# Mutating a minibinder against a site-specific integrase

The target is a site-specific integrase from Hyphomicrobiales.

Target sequence: MESPLRRNPLTDLALKVKDNKRDRRLREGEFEKLLIAGRKTRNRMLIPIVRLALETAMRRGEILALRFRDVDIERCMATIQDSKNGHSRTIPLSSLAVAILETTIAVMNEKGKAQNARIFPLTPVAVRLAWDKLTKRAIIDDLHFHDLRHEAISRFFEKGLTVPEVASISGHRDIRMLLRYAHADKAQLAKKLQ

Starting binder sequence: QLYKLRLYYYPDDSPEVEFDTDIIILGLDERAAQVSAEVYFYLYLLEKLKKLLGKKKYKIEAVVENEDGTIVDTFELEIEIE

The two are predicted to dock like this:
Amino acid sequence: MESPLRRNPLTDLALKVKDNKRDRRLREGEFEKLLIAGRKTRNRMLIPIVRLALETAMRRGEILALRFRDVDIERCMATIQDSKNGHSRTIPLSSLAVAILETTIAVMNEKGKAQNARIFPLTPVAVRLAWDKLTKRAIIDDLHFHDLRHEAISRFFEKGLTVPEVASISGHRDIRMLLRYAHADKAQLAKKLQ
Amino acid sequence: QLYKLRLYYYPDDSPEVEFDTDIIILGLDERAAQVSAEVYFYLYLLEKLKKLLGKKKYKIEAVVENEDGTIVDTFELEIEIE
């Protein structure tokens, strides 16, 4: 029974829960294991999707919502719709992301007329099932598809992108969510001050 | 640069067999061309090769050509279908 308290007492419980974000990165050799295991997959699109997630940090739902019209190969740009809040963002594409998308578009849209169609016509359930089989076949424990987004964001910072630059790509509206990636090594900072 | 993708068939105990699968790939560099060849393989070639040849080892070569068709470089991807 709800008393005259706040509308949802579970909100108070949520305020007490520590944010348990996953910190799982790809370990040495794991991506190659995924590629080898992927050669046996029934889902032809899974490895292209995994590579795209790693190159762009796109969420699974964003990749699956991507339409042919959303990708501008010549300008190396993609427009990502955020169904959660209705905002879109346009991100730059690395040379590898362009290679993935250009080749996928060439194979999947040979007649060039289905501009509103999805590039990867799969359901989220299909991707989840294929991912679970892939990681099992690769003998990789505790690796979730969403961990690929964490890996991609980590790689952006390792390349030297700033917090605002990464936020513009990843779609984080609250840059505090990115602070876990952008810490200063005190010893290295002391060296830079010399 | 213009890249061609060629498929070679290398059975364990048999002479090399080349399939004419010339595929033109425009890539900025060799790594991008290799990724393109891999995506093309998964999306198109894998199903075709399973139906035609069954469980075999394949070598995919991407060939870098300049505008006059001279081969400048190659890179390879070796694949086993089970």
């Amino acid at each position: 029974m709800e008393s005259p308290l706040r509308r949802n007492p579970l909100t108070d419980l949520a305020l007490k829960v520590k944010d348990n974000k996953r910190d799982r990165r790809l370990r040495e050799g794991e991506f190659e294991k995924l590629l080898i295991a992927g050669r046996k997959t029934r889902n032809r699109m899974l490895i292209p999707i995994v590579r795209l997630a790693l190159e762009t940090a796109m969420r699974r739902g964003e990749i699956l919502a991507l339409r042919f019209r959303d990708v501008d190969i010549e300008r190396c740009m993609a427009t990502i719709q955020d169904s959660k809040n209705g905002h879109s963002r346009t991100i730059p594409l690395s040379s590898l992301a362009v290679a993935i998308l250009e080749t996928t578009i060439a194979v999947m849209n040979e007649k060039g007329k289905a501009q509103n169609a999805r590039i990867f016509p799969l359901t989220p359930v299909a991707v989840r099932l294929a991912w679970d089989k892939l990681t099992k076949r690769a003998i990789i424990d505790d690796l979730h598809f969403h961990d690929l987004r964490h890996e991609a964001i980590s790689r952006f910072f390792e390349k030297g992108l700033t917090v605002p630059e990464v936020a513009s790509i990843s779609g984080h509206r609250d840059i505090r969510m990115l602070l876990r990636y952008a810490h200063a090594d005190k010893a290295q900072l002391a060296k830079k001050l010399q | 640069q213009l890249y061609k993708l060629r498929l070679y068939y290398y059975p364990d105990d048999s002479p090399e067999v080349e399939f004419d699968t010339d595929i033109i790939i425009l890539g900025l560099d060799e790594r991008a061309a290799q990724v393109s060849a891999e995506v093309y393989f998964y999306l198109y070639l894998l199903e075709k090769l399973k139906k035609l040849l069954g469980k075999k080892k394949y070598k995919i070569e991407a060939v870098v050509e300049n505008e006059d068709g001279t081969i400048v470089d190659t890179f390879e991807l070796e694949i086993e279908i089970e």

Structures and outcomes alike are computed rather than measured, with binding judged from the interfaces of predicted complexes.

## Candidate 1

How does Asp29→Asn/Leu49→Arg, in a loop and the helix respectively, affect the starting binder?

Result: The pair is predicted to boost binding and becomes the parent sequence. The starting binder has no reliable placement on the target, so there are no earlier contacts to compare. Asn29 grazes target Ser95, while Arg49 finds no lasting partner. These sparse contacts do not explain the gain.

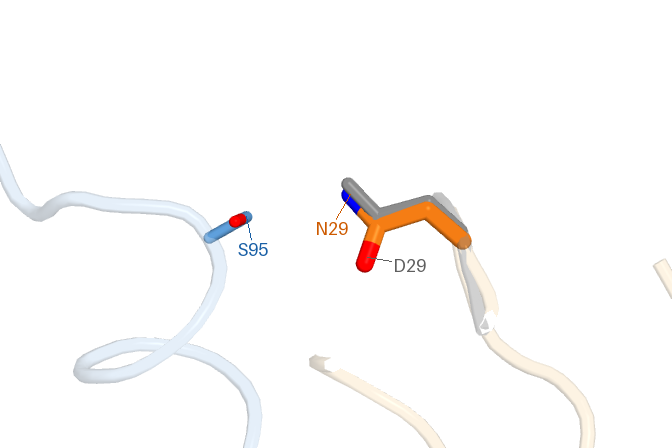
Asp29→Asn beside target Ser95, with the old side chain gray, the new one orange and the target's residues blue. Each close-up shows one of several predicted models, with close polar atoms joined by dashes; the text follows the consensus of the predictions, so the two can differ.

## Candidate 2

What follows from Val39→Ile/Tyr40→Arg in the binder's helix?

Result: The candidate is predicted to bind worse, so the parent sequence stays. Val39 rests against target Pro48, Ile100 and Thr103, and Ile39 here loses Ile100. Tyr40 covers target Thr103 and Val107, whereas Arg40 reaches only Thr103. A charged side chain may suit this largely nonpolar patch less than an aromatic ring does, though the pair cannot establish that.

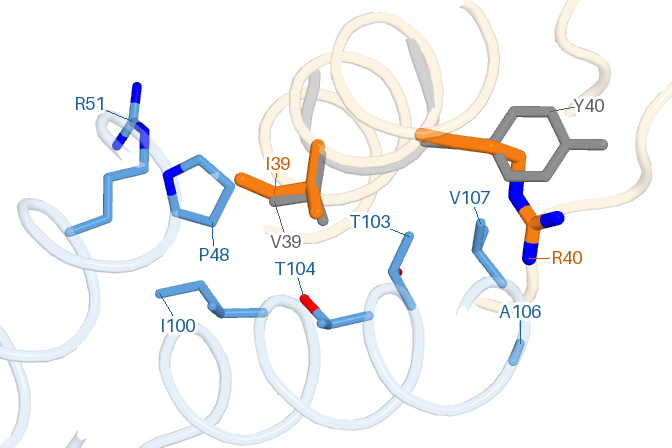
Val39→Ile/Tyr40→Arg with target residues including Pro48, Ile100, Thr103 and Val107.

## Candidate 3

How does the binder fare with Tyr42→Asn/Leu43→Asn, further along the helix?

Result: The predicted effect is positive, and both mutations are kept. Tyr42 lies against target Gly38, Arg39, Arg44 and Ile47 and hydrogen-bonds to the Arg39 backbone; Asn42 only skims Arg39 and Ile47. Leu43 contacts target Met45, Pro48, Thr104 and Val107; Asn43 retains Val107 and adds a hydrogen bond to Arg44.

Elsewhere, binder Asn29 gains a hydrogen bond to target Ser95, and binder Ser36 and Phe41 settle against target Thr103 and Arg39 respectively, although binder Val39 loses target Ile100. Less bulk and a new polar contact may let the helix sit more favorably.

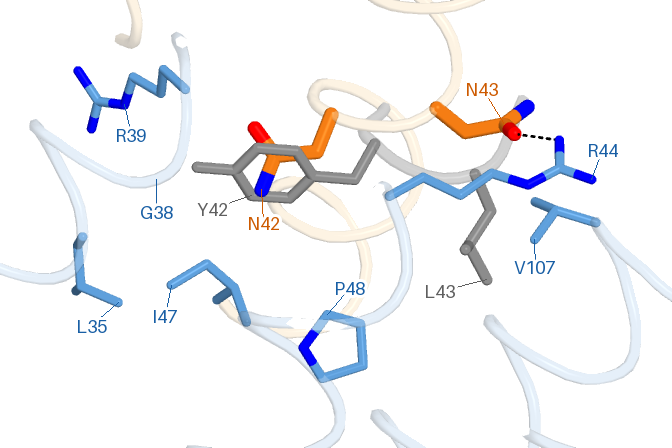
Tyr42→Asn/Leu43→Asn with target residues including Arg39, Arg44, Ile47 and Val107.

## Candidate 4

What does the helix pair Phe41→Ile/Arg49→Asn do to the binder?

Result: This is expected to be a far weaker binder and is dropped. Phe41 leans on target Arg39, and Arg49 hydrogen-bonds to the backbone of target Lys40, despite the nearby positive charge of target Arg42. Neither replacement holds a contact, possibly for lack of reach. The binder shifts, its Leu26 and Leu28 gaining contacts while its Val35 and Ser36 lose theirs with target Arg51, Ile100 and Thr103.

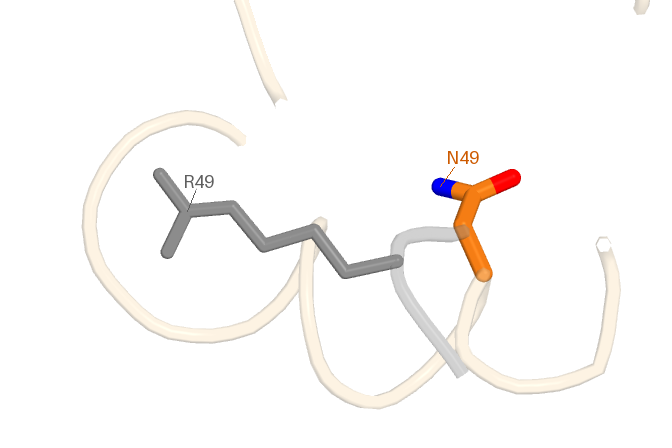
Arg49→Asn, with the old binder laid onto the new pose and no target residue near enough to draw.

## Candidate 5

What happens with Val39→Ile alone in the binder's helix?

Result: The mutation is predicted to boost binding and joins the parent sequence. Val39 now contacts only target Thr103, while Ile39, one carbon larger, also reaches Pro48 and Ile100. Nearby, binder Val35 trades target Ile100 for Leu96. Isoleucine probably fills this nonpolar patch more fully. That points to Arg40 as the liability in candidate 2, although the surrounding sequence has since changed.

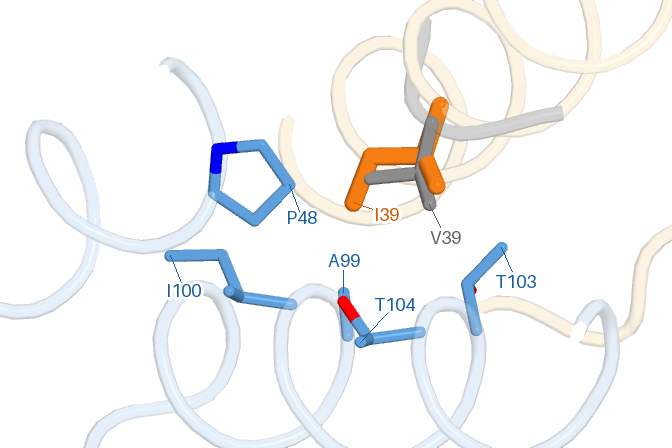
Val39→Ile among target Pro48, Ala99, Ile100, Thr103 and Thr104.

## Candidate 6

What is the effect of Glu61→Lys/Leu77→Val, in the binder's third and fourth strands?

Result: The candidate is predicted to bind better, and both mutations carry forward. Position 61 has no consistent target contact with either residue. Leu77 lies against target Arg39 and Lys40, while Val77 just brushes Arg39. Hydrogen bonds from binder Arg49 to target Lys40 and from the binder's Glu76 backbone to target Arg39 also disappear. These losses leave the improvement unexplained.

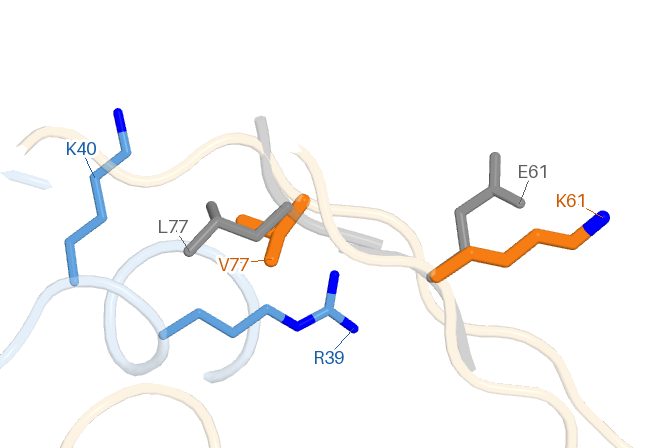
Glu61→Lys/Leu77→Val with target Arg39 and Lys40.

## Candidate 7

How does Val35→Thr/Asn43→Ile in the binder's helix compare with the parent sequence?

Result: The predicted effect is negative, and neither mutation is kept. Thr35 preserves valine's contact with target Arg51 but exchanges Leu96 for Ile100. Ile43 still meets target Arg44 and Val107, yet its side chain cannot form asparagine's hydrogen bond. Binder Glu47 also loses its salt bridge to Arg44. Losing these polar links may outweigh the relief of separating binder Lys50 from that like-charged arginine.

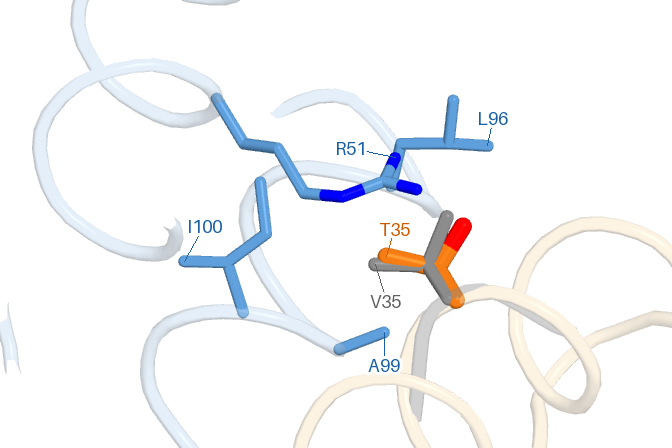
Val35→Thr among target Arg51, Leu96, Ala99 and Ile100.

## Candidate 8

What does Phe41→Leu in the binder's helix do?

Result: Predicted binding is about the same, and Phe41 stays. At this stage the ring only grazes target Arg39, and leucine makes no persistent contact, so there is probably little to lose.

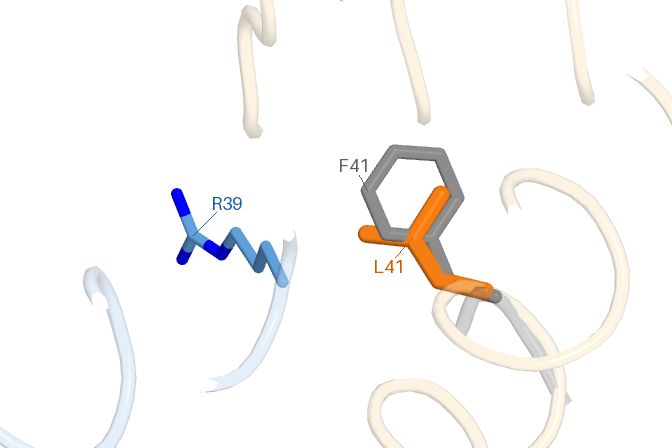
Phe41→Leu beside target Arg39.

## Candidate 9

How does the binder respond to Leu26→Phe/Glu82→Asp, in its second strand and terminal loop?

Result: The predicted effect is roughly neutral, so the parent sequence stands. Either residue at position 26 makes only glancing contact with target Glu102. Asp82 preserves glutamate's salt bridge to target Arg42, suggesting that either length of acidic side chain serves.

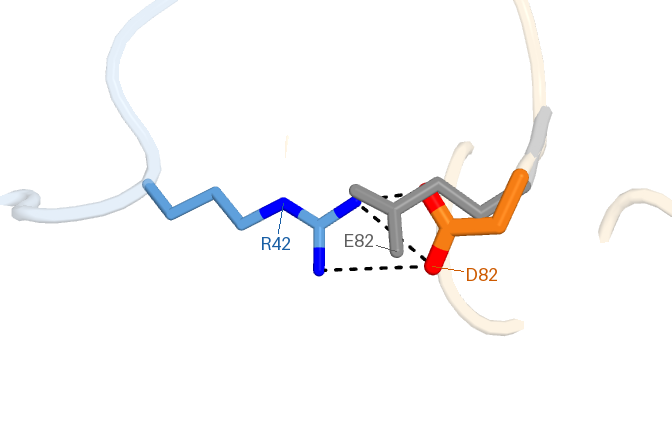
Glu82→Asp beside target Arg42.

## Candidate 10

What comes of Tyr3→Phe/Leu45→Ile, in the binder's first strand and helix?

Result: This is expected to be a stronger binder and becomes the parent sequence. Position 3 has no stable target contact before or after, and Ile45 rests on target Arg39 as leucine does. The binder's Glu76 backbone regains its hydrogen bond to Arg39, and binder Arg49 settles against target Arg42 despite their like charges. The benefit may therefore be indirect, and neither mutation can be credited alone.

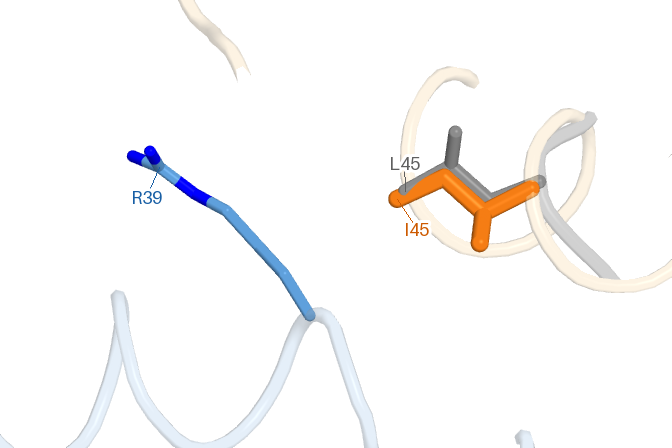
Leu45→Ile beside target Arg39.

## Candidate 11

What is the outcome of Glu38→Leu/Asn43→Trp in the binder's helix?

Result: The pair is predicted to diminish binding sharply and is discarded. Glu38 contacts target Leu35 and forms a salt bridge with target Arg51, which Leu38 merely brushes. Trp43 keeps target Val107 but loses the hydrogen bond to Arg44. The binder shifts, its Ile45 leaving target Arg39 and its Leu46 and Arg49 leaving target Arg42. The lost polar links plausibly help hold the helix in place.

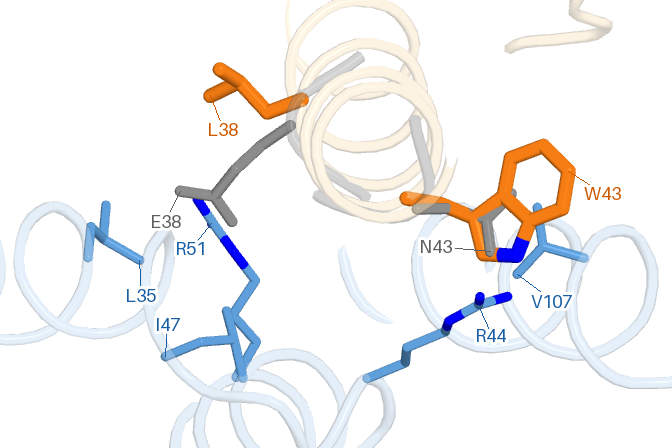
Glu38→Leu/Asn43→Trp with target Leu35, Arg44, Ile47, Arg51 and Val107.

## Candidate 12

How does the binder fare with the helix mutations Glu38→Val/Ile45→Leu?

Result: It is predicted to bind far worse, and the parent sequence is retained. No reliable complex emerges, so the new contacts are unknown. Leucine at position 45 contacts target Arg39 in an earlier parent sequence, as isoleucine does now. Suspicion thus falls on Val38, which cannot replace glutamate's salt bridge to target Arg51, although it is not tested alone.

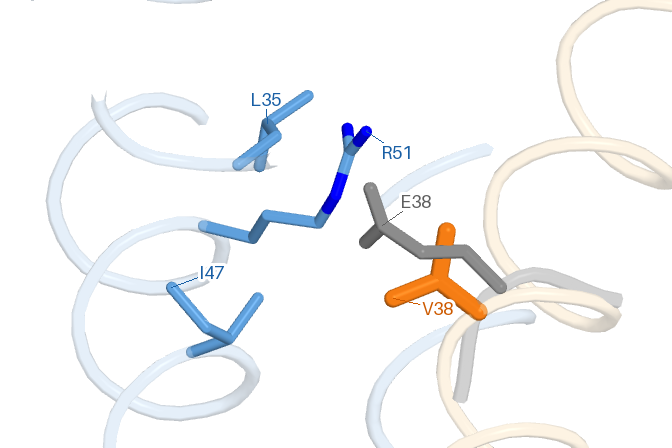
Glu38→Val, laid onto the earlier design's pose, with target Leu35, Ile47 and Arg51.

## Candidate 13

What follows from Tyr40→Asn/Val77→Trp, in the binder's helix and fourth strand?

Result: The predicted effect is negative, and the pair is set aside. Asn40 scarcely reaches target Thr103 and Val107, which Tyr40 covers. Val77 contacts target Arg39 and Lys40 in the current parent sequence, but Trp77 holds neither. The binder moves, gaining contacts through its Ile23, Ile24 and Leu26 while losing others through Leu28, Ser36 and Glu38. As in candidate 2, losing the ring at position 40 may contribute.

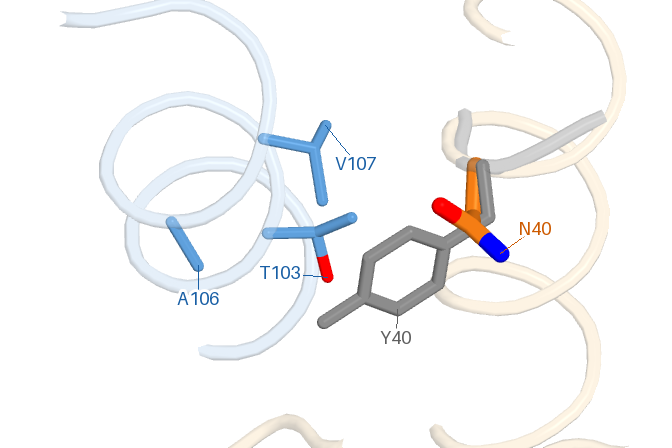
Tyr40→Asn with target Thr103, Ala106 and Val107.

## Candidate 14

What happens when the binder's helix carries Leu46→Pro?

Result: A much weaker binder is expected, so Leu46 stays. Leucine lies against target Arg42 and Arg44, while proline has no lasting contact. Binder Glu38, Ile45 and Arg49 also lose packing, although binder Asn43 gains some against target Arg44. Proline lacks the backbone hydrogen used in helical hydrogen bonds, so it probably disturbs the helix as well as removing a useful side chain.

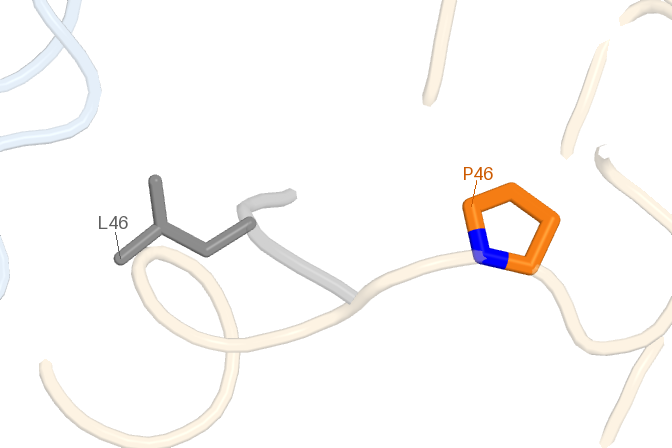
Leu46→Pro, with the old binder laid onto the new pose and no target residue near enough to draw.

## Candidate 15

How does Ile39→Met/Asn43→Gln in the helix affect the binder?

Result: The pair is predicted to diminish binding and is not adopted. Met39 keeps isoleucine's contacts with target Pro48, Ile100 and Thr103 and adds Thr104. Gln43 preserves both the hydrogen bond to target Arg44 and the contact with Val107. The contacts do not explain the decline; longer, more flexible side chains may cost more to hold in place.

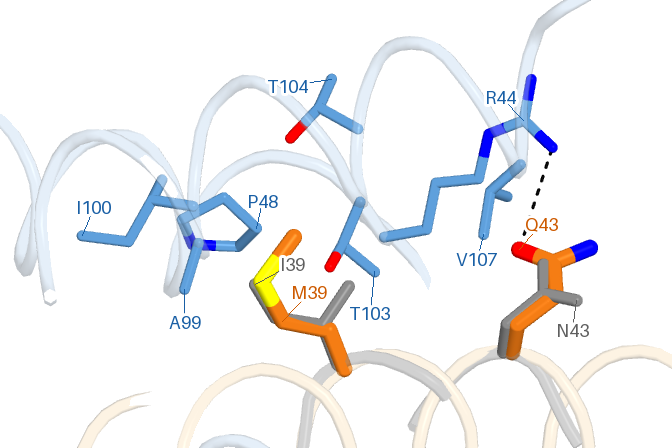
Ile39→Met/Asn43→Gln with target residues including Arg44, Pro48, Ile100, Thr104 and Val107.

## Candidate 16

What does Ile39→Gln/Asn43→His do at the same binder positions?

Result: The predicted effect is strongly negative, and the parent sequence stands. The candidate cannot be placed reliably on the target. Glutamine may be too polar for the patch around target Pro48 and Ile100, and histidine may not reproduce asparagine's hydrogen bond to target Arg44, but their effects cannot be separated.

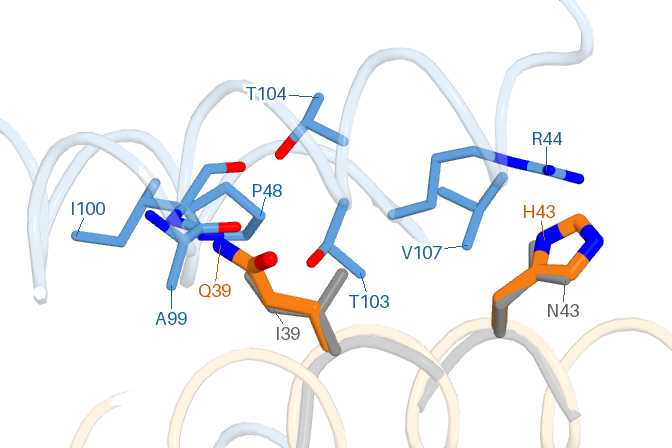
Ile39→Gln/Asn43→His, laid onto the earlier design's pose, with target residues including Arg44, Pro48, Ile100 and Val107.

## What this target wants from a binder

The best design overall is candidate 10, which has a confidently modelled interface and is predicted to bind far better than the start. It carries Tyr3→Phe/Asp29→Asn/Val39→Ile/Tyr42→Asn/Leu43→Asn/Leu45→Ile/Leu49→Arg/Glu61→Lys/Leu77→Val.

Final binder sequence: QLFKLRLYYYPDDSPEVEFDTDIIILGLNERAAQVSAEIYFNNYILEKRKKLLGKKKYKIKAVVENEDGTIVDTFEVEIEIE

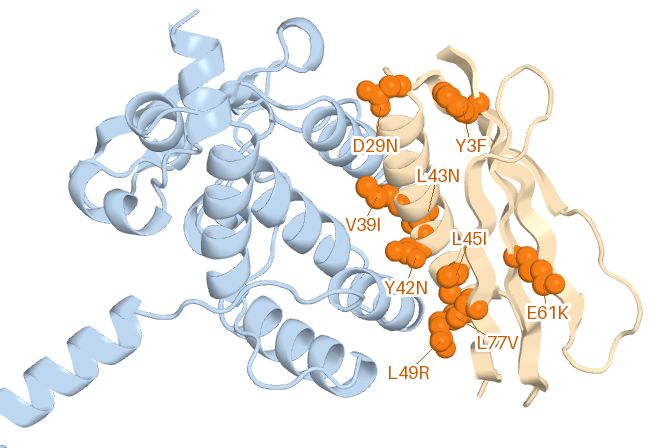
The final complex, with the target pale blue, the binder pale orange and side chains that differ from the start as orange spheres.

The predictions favor a binder helix that combines nonpolar packing with polar partners for the target's arginines. Binder Ile39, against target Pro48, Ile100 and Thr103, and binder Leu46, against target Arg42 and Arg44, have the clearest support, from single mutations. Paired mutations suggest keeping the binder's aromatic Tyr40 over target Thr103 and Val107, its acidic Glu38 opposite target Arg51, and its short amide Asn43 bonded to target Arg44, alongside a compact binder Asn42.

Around this core, binder Glu47 forms a salt bridge with target Arg44, and binder Asn29 and Ser36 hydrogen-bond to target Ser95 and Thr103 respectively. The binder's nonpolar Phe41, Ile45, Phe75 and Val77 gather around target Arg39, while its long Arg49 lies against target Arg42.

The predictions disfavor proline at binder position 46. With the caution due to paired mutations, they also disfavor nonpolar residues at 38, polar or more flexible ones at 39, loss of the ring at 40, larger residues at 43, and isoleucine at 41 combined with asparagine at 49.